Tuning a nanobody against an ACT domain

A glutamate lies on a beta strand of the target, its negative charge just two positions from an oily leucine. Around it are more strands, some loops and a helix bearing an arginine. This surface belongs to an ACT domain-containing protein from an unclassified Phenylobacterium, and the sequence may be just one domain of that protein.

The target: MADGVLPPAGPARRTFLIEAHPRGDAVLRVLGPFAVQGADIVTIESEQTPARTSIRIEAAGLDAGVAQQLARRLRALPVVIGVGLGWRALA

The starting binder, a 115-residue nanobody: QVQLVESGGGLVQAGGSLRLSCAASGFTVSTAFMAWYRQAPGKEREWVAAIQPDDGSTKYADSVKGRFTISRDNAKNTVYLQMNSLKPEDTAVYYCYVLVFGYYWGQGTQVTVSA

All structures and changes in binding described here were computed, and none was measured. Residues are numbered sequentially along each chain, with no antibody scheme. Each mutant of the nanobody was built on the best design so far, called the reference, and compared with it.

The first mutant combined Phe33Ile in CDR1 with Asp55Glu in CDR2, and the predicted effect was positive. Phe33 had rested on the target's Glu19, Ile81 and Gly82, whereas isoleucine lay along Gly82, Val83 and Gly84. Glycines leave a strand's backbone exposed, which may suit a compact, branched side chain. The longer Glu55 formed a salt bridge with the target's Arg75, where aspartate had made no lasting contact. Although the binder's Phe101 lost touch with the target's Gly86, this mutant became the reference.

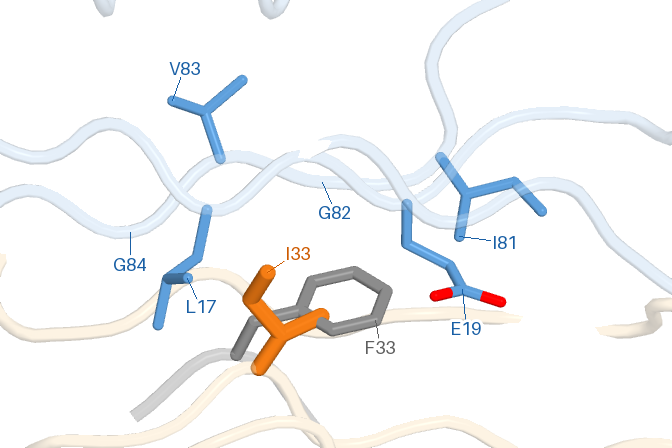
Phe33Ile by the target's Glu19 and Ile81 to Gly84, with the old side chain gray, the new one orange and target residues blue. Only one of the repeated predictions is pictured each time, with dashes for its possible hydrogen bonds; some don't hold up in repeat predictions, and the text doesn't count them.

Ile33His with Tyr103Lys, in CDR3, had a strongly negative predicted effect. No reliable pose emerged, so the cause is uncertain. The mutant gave up both the isoleucine on the target's Gly82 to Gly84 and the ring that had lain against its Glu47 and Arg52.

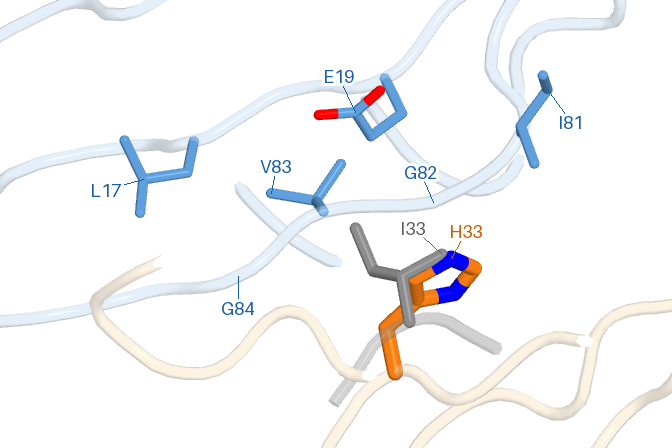
Ile33His with the target's Leu17, Glu19 and Ile81 to Gly84.

For Tyr97Phe and Tyr103Ile, both in CDR3, the predicted effect was neutral. Phe97 still leaned on the target's Glu19 and Arg52 but lacked the hydroxyl that had hydrogen bonded to them. Ile103 kept the contact with Arg52 and let go of Glu47. Apparently packing could suffice here, and the reference stayed.

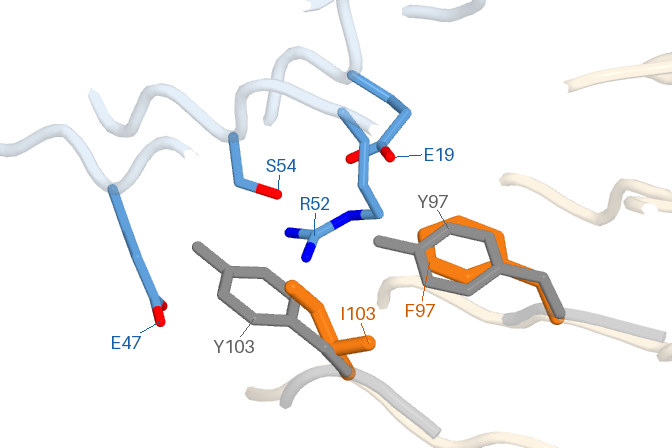
Tyr97Phe and Tyr103Ile near the target's Glu19, Glu47, Arg52 and Ser54.

Glu55Gly plus Tyr103His left predicted binding about the same. Glycine removed the salt bridge to the target's Arg75, while histidine stayed against its Arg52 and hydrogen bonded to Glu47 and Ser54. Either the bridge was worth little or the new bonds made up for it.

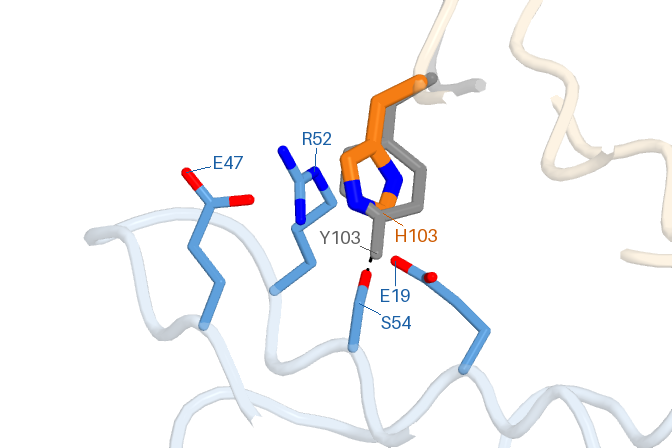
Tyr103His among the target's Glu19, Glu47, Arg52 and Ser54.

Next came Gln52Asn and Pro53Val in CDR2, with a large negative predicted effect. The complex could not be modelled with confidence. In the reference, Gln52 had hydrogen bonded to the backbone of the target's Ile81 and Val83, and Pro53 had touched Val83. Shortening the amide while removing a rigid proline may have unsettled the loop.

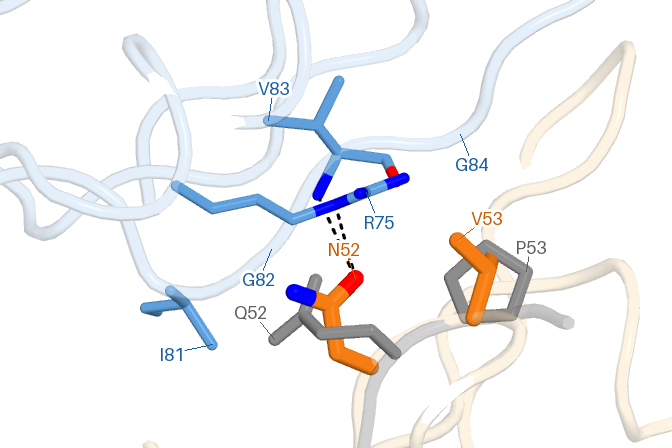
Gln52Asn and Pro53Val beside the target's Arg75 and Ile81 to Gly84.

The predicted effect of Thr31Ser in CDR1 with Val100Thr in CDR3 was positive. The contacts do not explain why: position 31 had no stable partner before or after, and position 100 only grazed the target's Leu17 in both forms. Both mutations were carried forward.

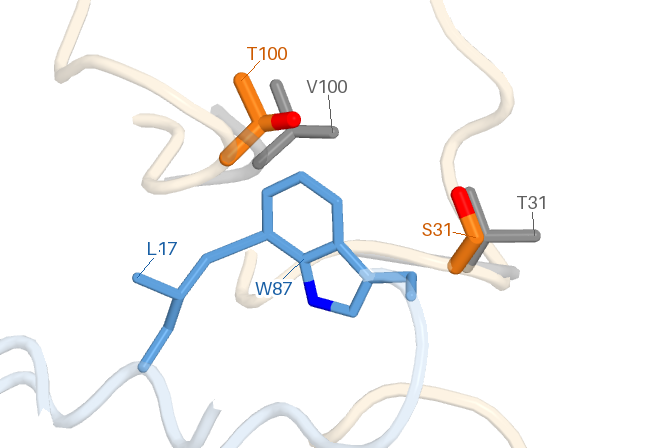
Val100Thr and Thr31Ser, shown with the target's Leu17 and Trp87.

Gln52Glu with Phe101Trp, in CDR3, was strongly negative in the prediction. Glu52 made a salt bridge to the target's Arg75 but lost the bond to the Ile81 backbone, as expected of a carboxylate that cannot donate hydrogen bonds. The binder's Glu55 lost its own bridge to Arg75, and Pro53 and Lys59 lost contacts too. Trp101 used its backbone to bond to the target's Arg56, where phenylalanine had only brushed Leu17. The disruption around CDR2 seems the likelier cause.

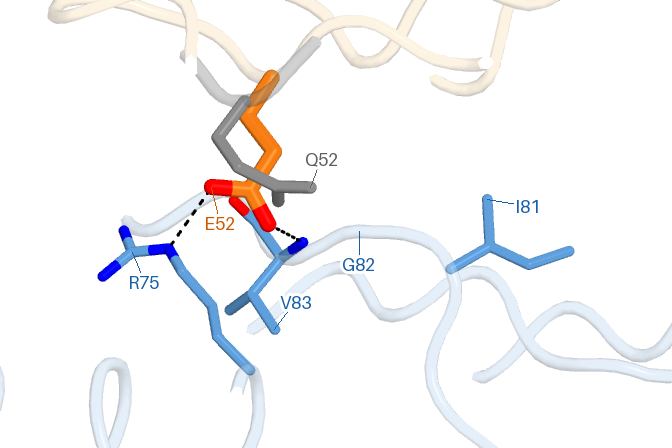
Gln52Glu next to the target's Arg75, Ile81, Gly82 and Val83.

Pairing Ile33Leu with Thr100Val also gave a large negative predicted effect. Leucine kept the target's Gly82 but traded Val83 for Glu19, and Val100 scarcely reached Leu17 and Arg56. The binder's Gln52 gained a bond to Arg75, to no avail. Branching close to the backbone may fit position 33 better, though the mutant also undid part of the preceding gain.

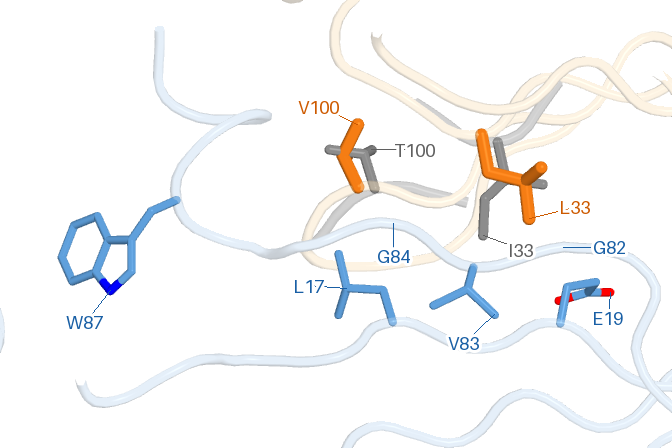
Ile33Leu and Thr100Val with the target's Leu17, Glu19, Gly82 to Gly84 and Trp87.

Phe101Gln and Tyr103His together were predicted to be neutral. Glutamine exchanged a faint contact with the target's Leu17 for one with Leu90. Histidine, like tyrosine, hydrogen bonded to Glu47 and lay against Arg52, so one polar ring seemed able to replace another. The reference was unchanged.

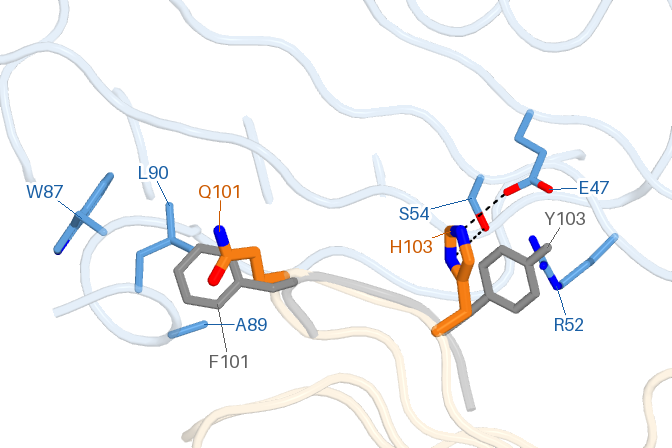
Tyr103His and Phe101Gln near the target's Glu47, Arg52, Ser54 and Leu90.

With Ile33Thr and Tyr97Asn, the predicted effect was sharply negative. Threonine touched the target's Gly82 but not Val83. Asparagine kept a hydrogen bond to Arg52 but lost the bond to Glu19 and the ring's packing on both, and the nanobody shifted on the target. Since phenylalanine had been tolerated at 97, lost bulk is a more plausible culprit than the lost bond.

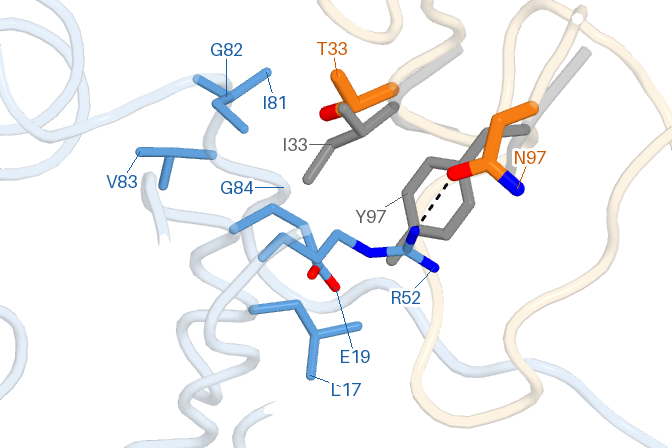
Ile33Thr and Tyr97Asn facing the target's Glu19, Arg52, Gly82 and Val83.

Lys59Pro in CDR2, combined with Thr100Leu, produced a large negative predicted effect. There was no trustworthy pose to inspect. Lys59 had hydrogen bonded to the backbone of the target's Arg75, Leu77 and Val80, where the helix gives way to a loop. Proline cannot do that, and it may also distort the binder's own backbone. Thr100 had hardly touched the target.

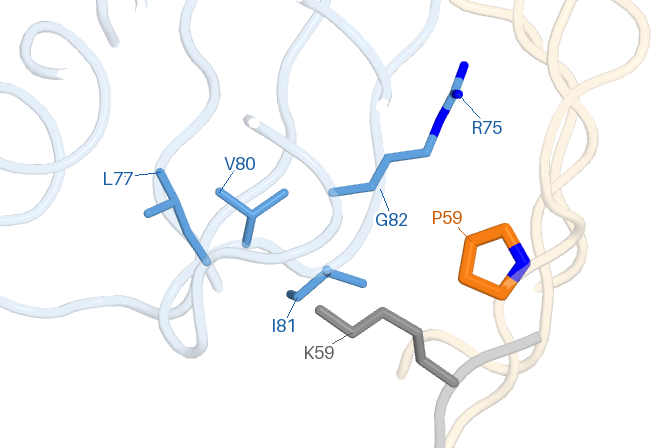
Lys59Pro by the target's Arg75, Leu77 and Val80.

Glu55Asp with Leu99Arg, in CDR3, had a strongly positive predicted effect. Leu99 had simply packed against the target's Leu17, Ile18 and Glu19. Arginine kept the packing on Leu17 and Glu19, formed a salt bridge with Glu19, and hydrogen bonded to the backbone of Ile18 and Ile55. Its long stem and charged tip suit this mix of greasy and acidic neighbors. Elsewhere in the binder, Gln52 gained a bond to Arg75, while Tyr37 lost one to Glu19 and Tyr97 one to Arg52. Asp55 preserved the bridge to Arg75, so arginine probably drove the gain, though it was not tested alone. This became the reference.

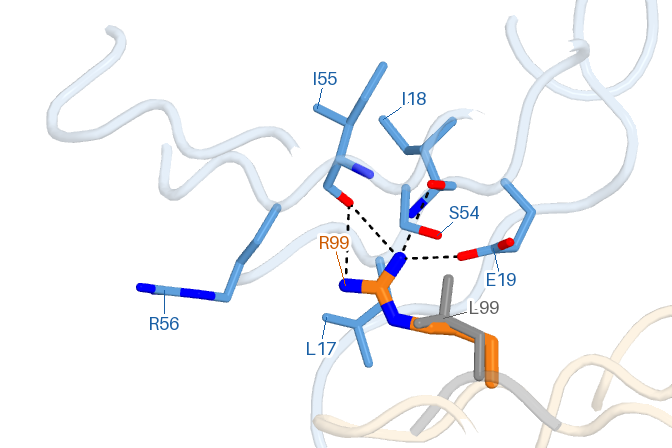
Leu99Arg amid the target's Leu17, Ile18, Glu19 and Ile55.

Thr28Ala in CDR1 and Phe101Tyr made no appreciable predicted difference. Position 28 had no lasting contact either way, and tyrosine lay on the target's Leu17 and Arg56 just as phenylalanine now did. Neither mutation was kept.

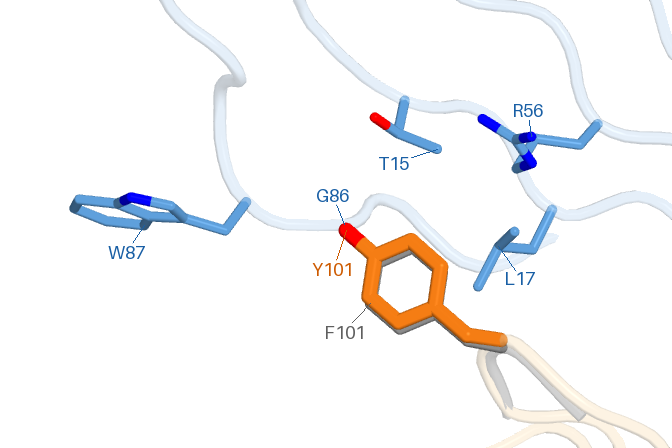
Phe101Tyr alongside the target's Leu17 and Arg56.

For Lys59Tyr with Phe101Leu, the predicted effect was negative. Tyrosine merely skimmed the target's Arg75 and Ile81, replacing none of lysine's backbone bonds. The smaller Leu101 held on to Leu17 but lost Arg56. Either loss could have contributed.

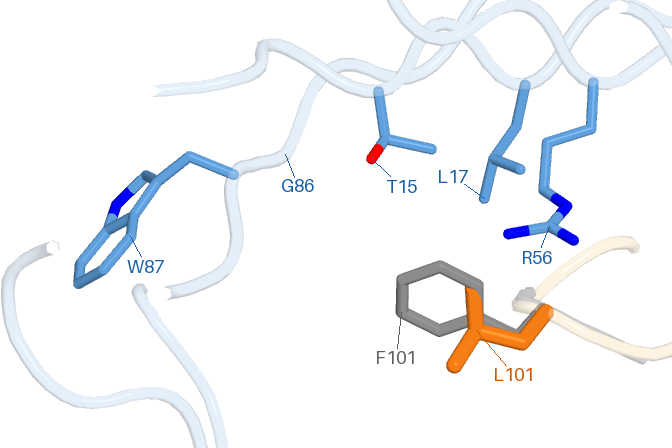
Phe101Leu with the target's Leu17 and Arg56.

Lys59Asp and Tyr103Lys gave a strongly negative prediction. Aspartate made no stable contact, as might be expected of a short acid facing backbone oxygens. Lys103 gave up tyrosine's packing on the target's Arg52, kept Ser54 and formed a salt bridge with Glu47, while the binder's Tyr97 regained its bond to Arg52. Those gains evidently did not cover the losses.

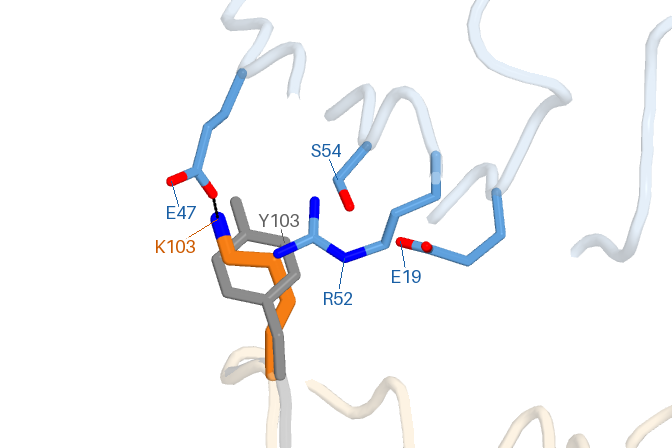
Tyr103Lys near the target's Glu47, Arg52 and Ser54.

The predicted effect of Gln52Asn with Arg99Met was negative. Asparagine still bonded to the target's Arg75 and the Val83 backbone, but no longer to Ile81. Methionine packed against Leu17, Ile18, Glu19 and Ser54 without arginine's salt bridge or backbone bonds. Despite small contact gains nearby, greasy packing seemed a poor trade for these polar links.

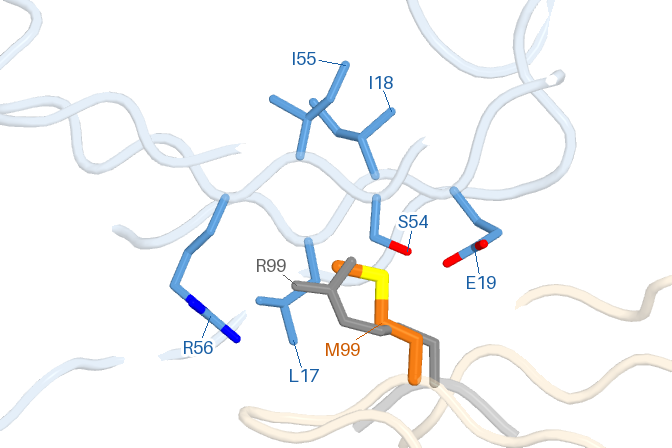
Arg99Met among the target's Leu17, Ile18, Glu19, Ser54 and Ile55.

The best design was therefore the reference established by Glu55Asp and Leu99Arg. It differed from the start by Thr31Ser, Phe33Ile, Leu99Arg and Val100Thr, with position 55 back at aspartate. Its predicted binding was far better than the starting nanobody's, and its interface was modelled with confidence.

The final sequence: QVQLVESGGGLVQAGGSLRLSCAASGFTVSSAIMAWYRQAPGKEREWVAAIQPDDGSTKYADSVKGRFTISRDNAKNTVYLQMNSLKPEDTAVYYCYVRTFGYYWGQGTQVTVSA

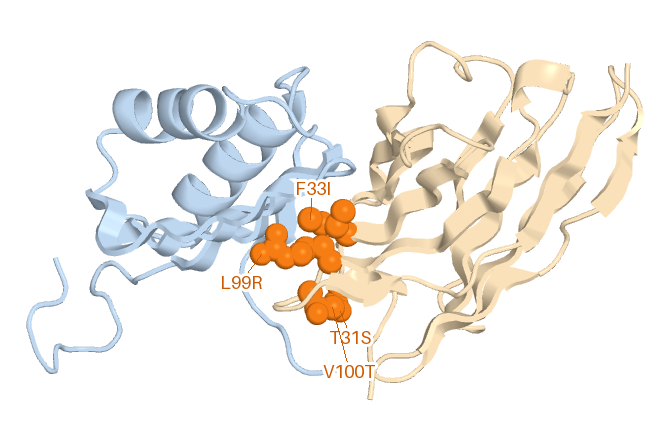
The final complex, with the target pale blue, the binder pale orange and side chains that differ from the start as orange spheres.

Because mutations came in pairs, the lessons for single positions are inferences. The predictions favored a binder that bonded to this target's exposed backbone: Arg99 reaching Ile18 and Ile55 while pairing with Glu19, Gln52 reaching Ile81 and Val83, and Lys59 reaching Arg75, Leu77 and Val80. They also favored isoleucine at binder position 33, over the target's Gly82 and Val83, and an aromatic ring at 97, against its Glu19 and Arg52. Binder positions 55, 101 and 103 looked more forgiving, although both mutants with Lys103 fared badly. On this evidence, the changes to avoid are replacing Ile33, shrinking Tyr97, and giving up the long hydrogen bond donors at 52, 59 and 99, even when the mutant offers a new salt bridge in return.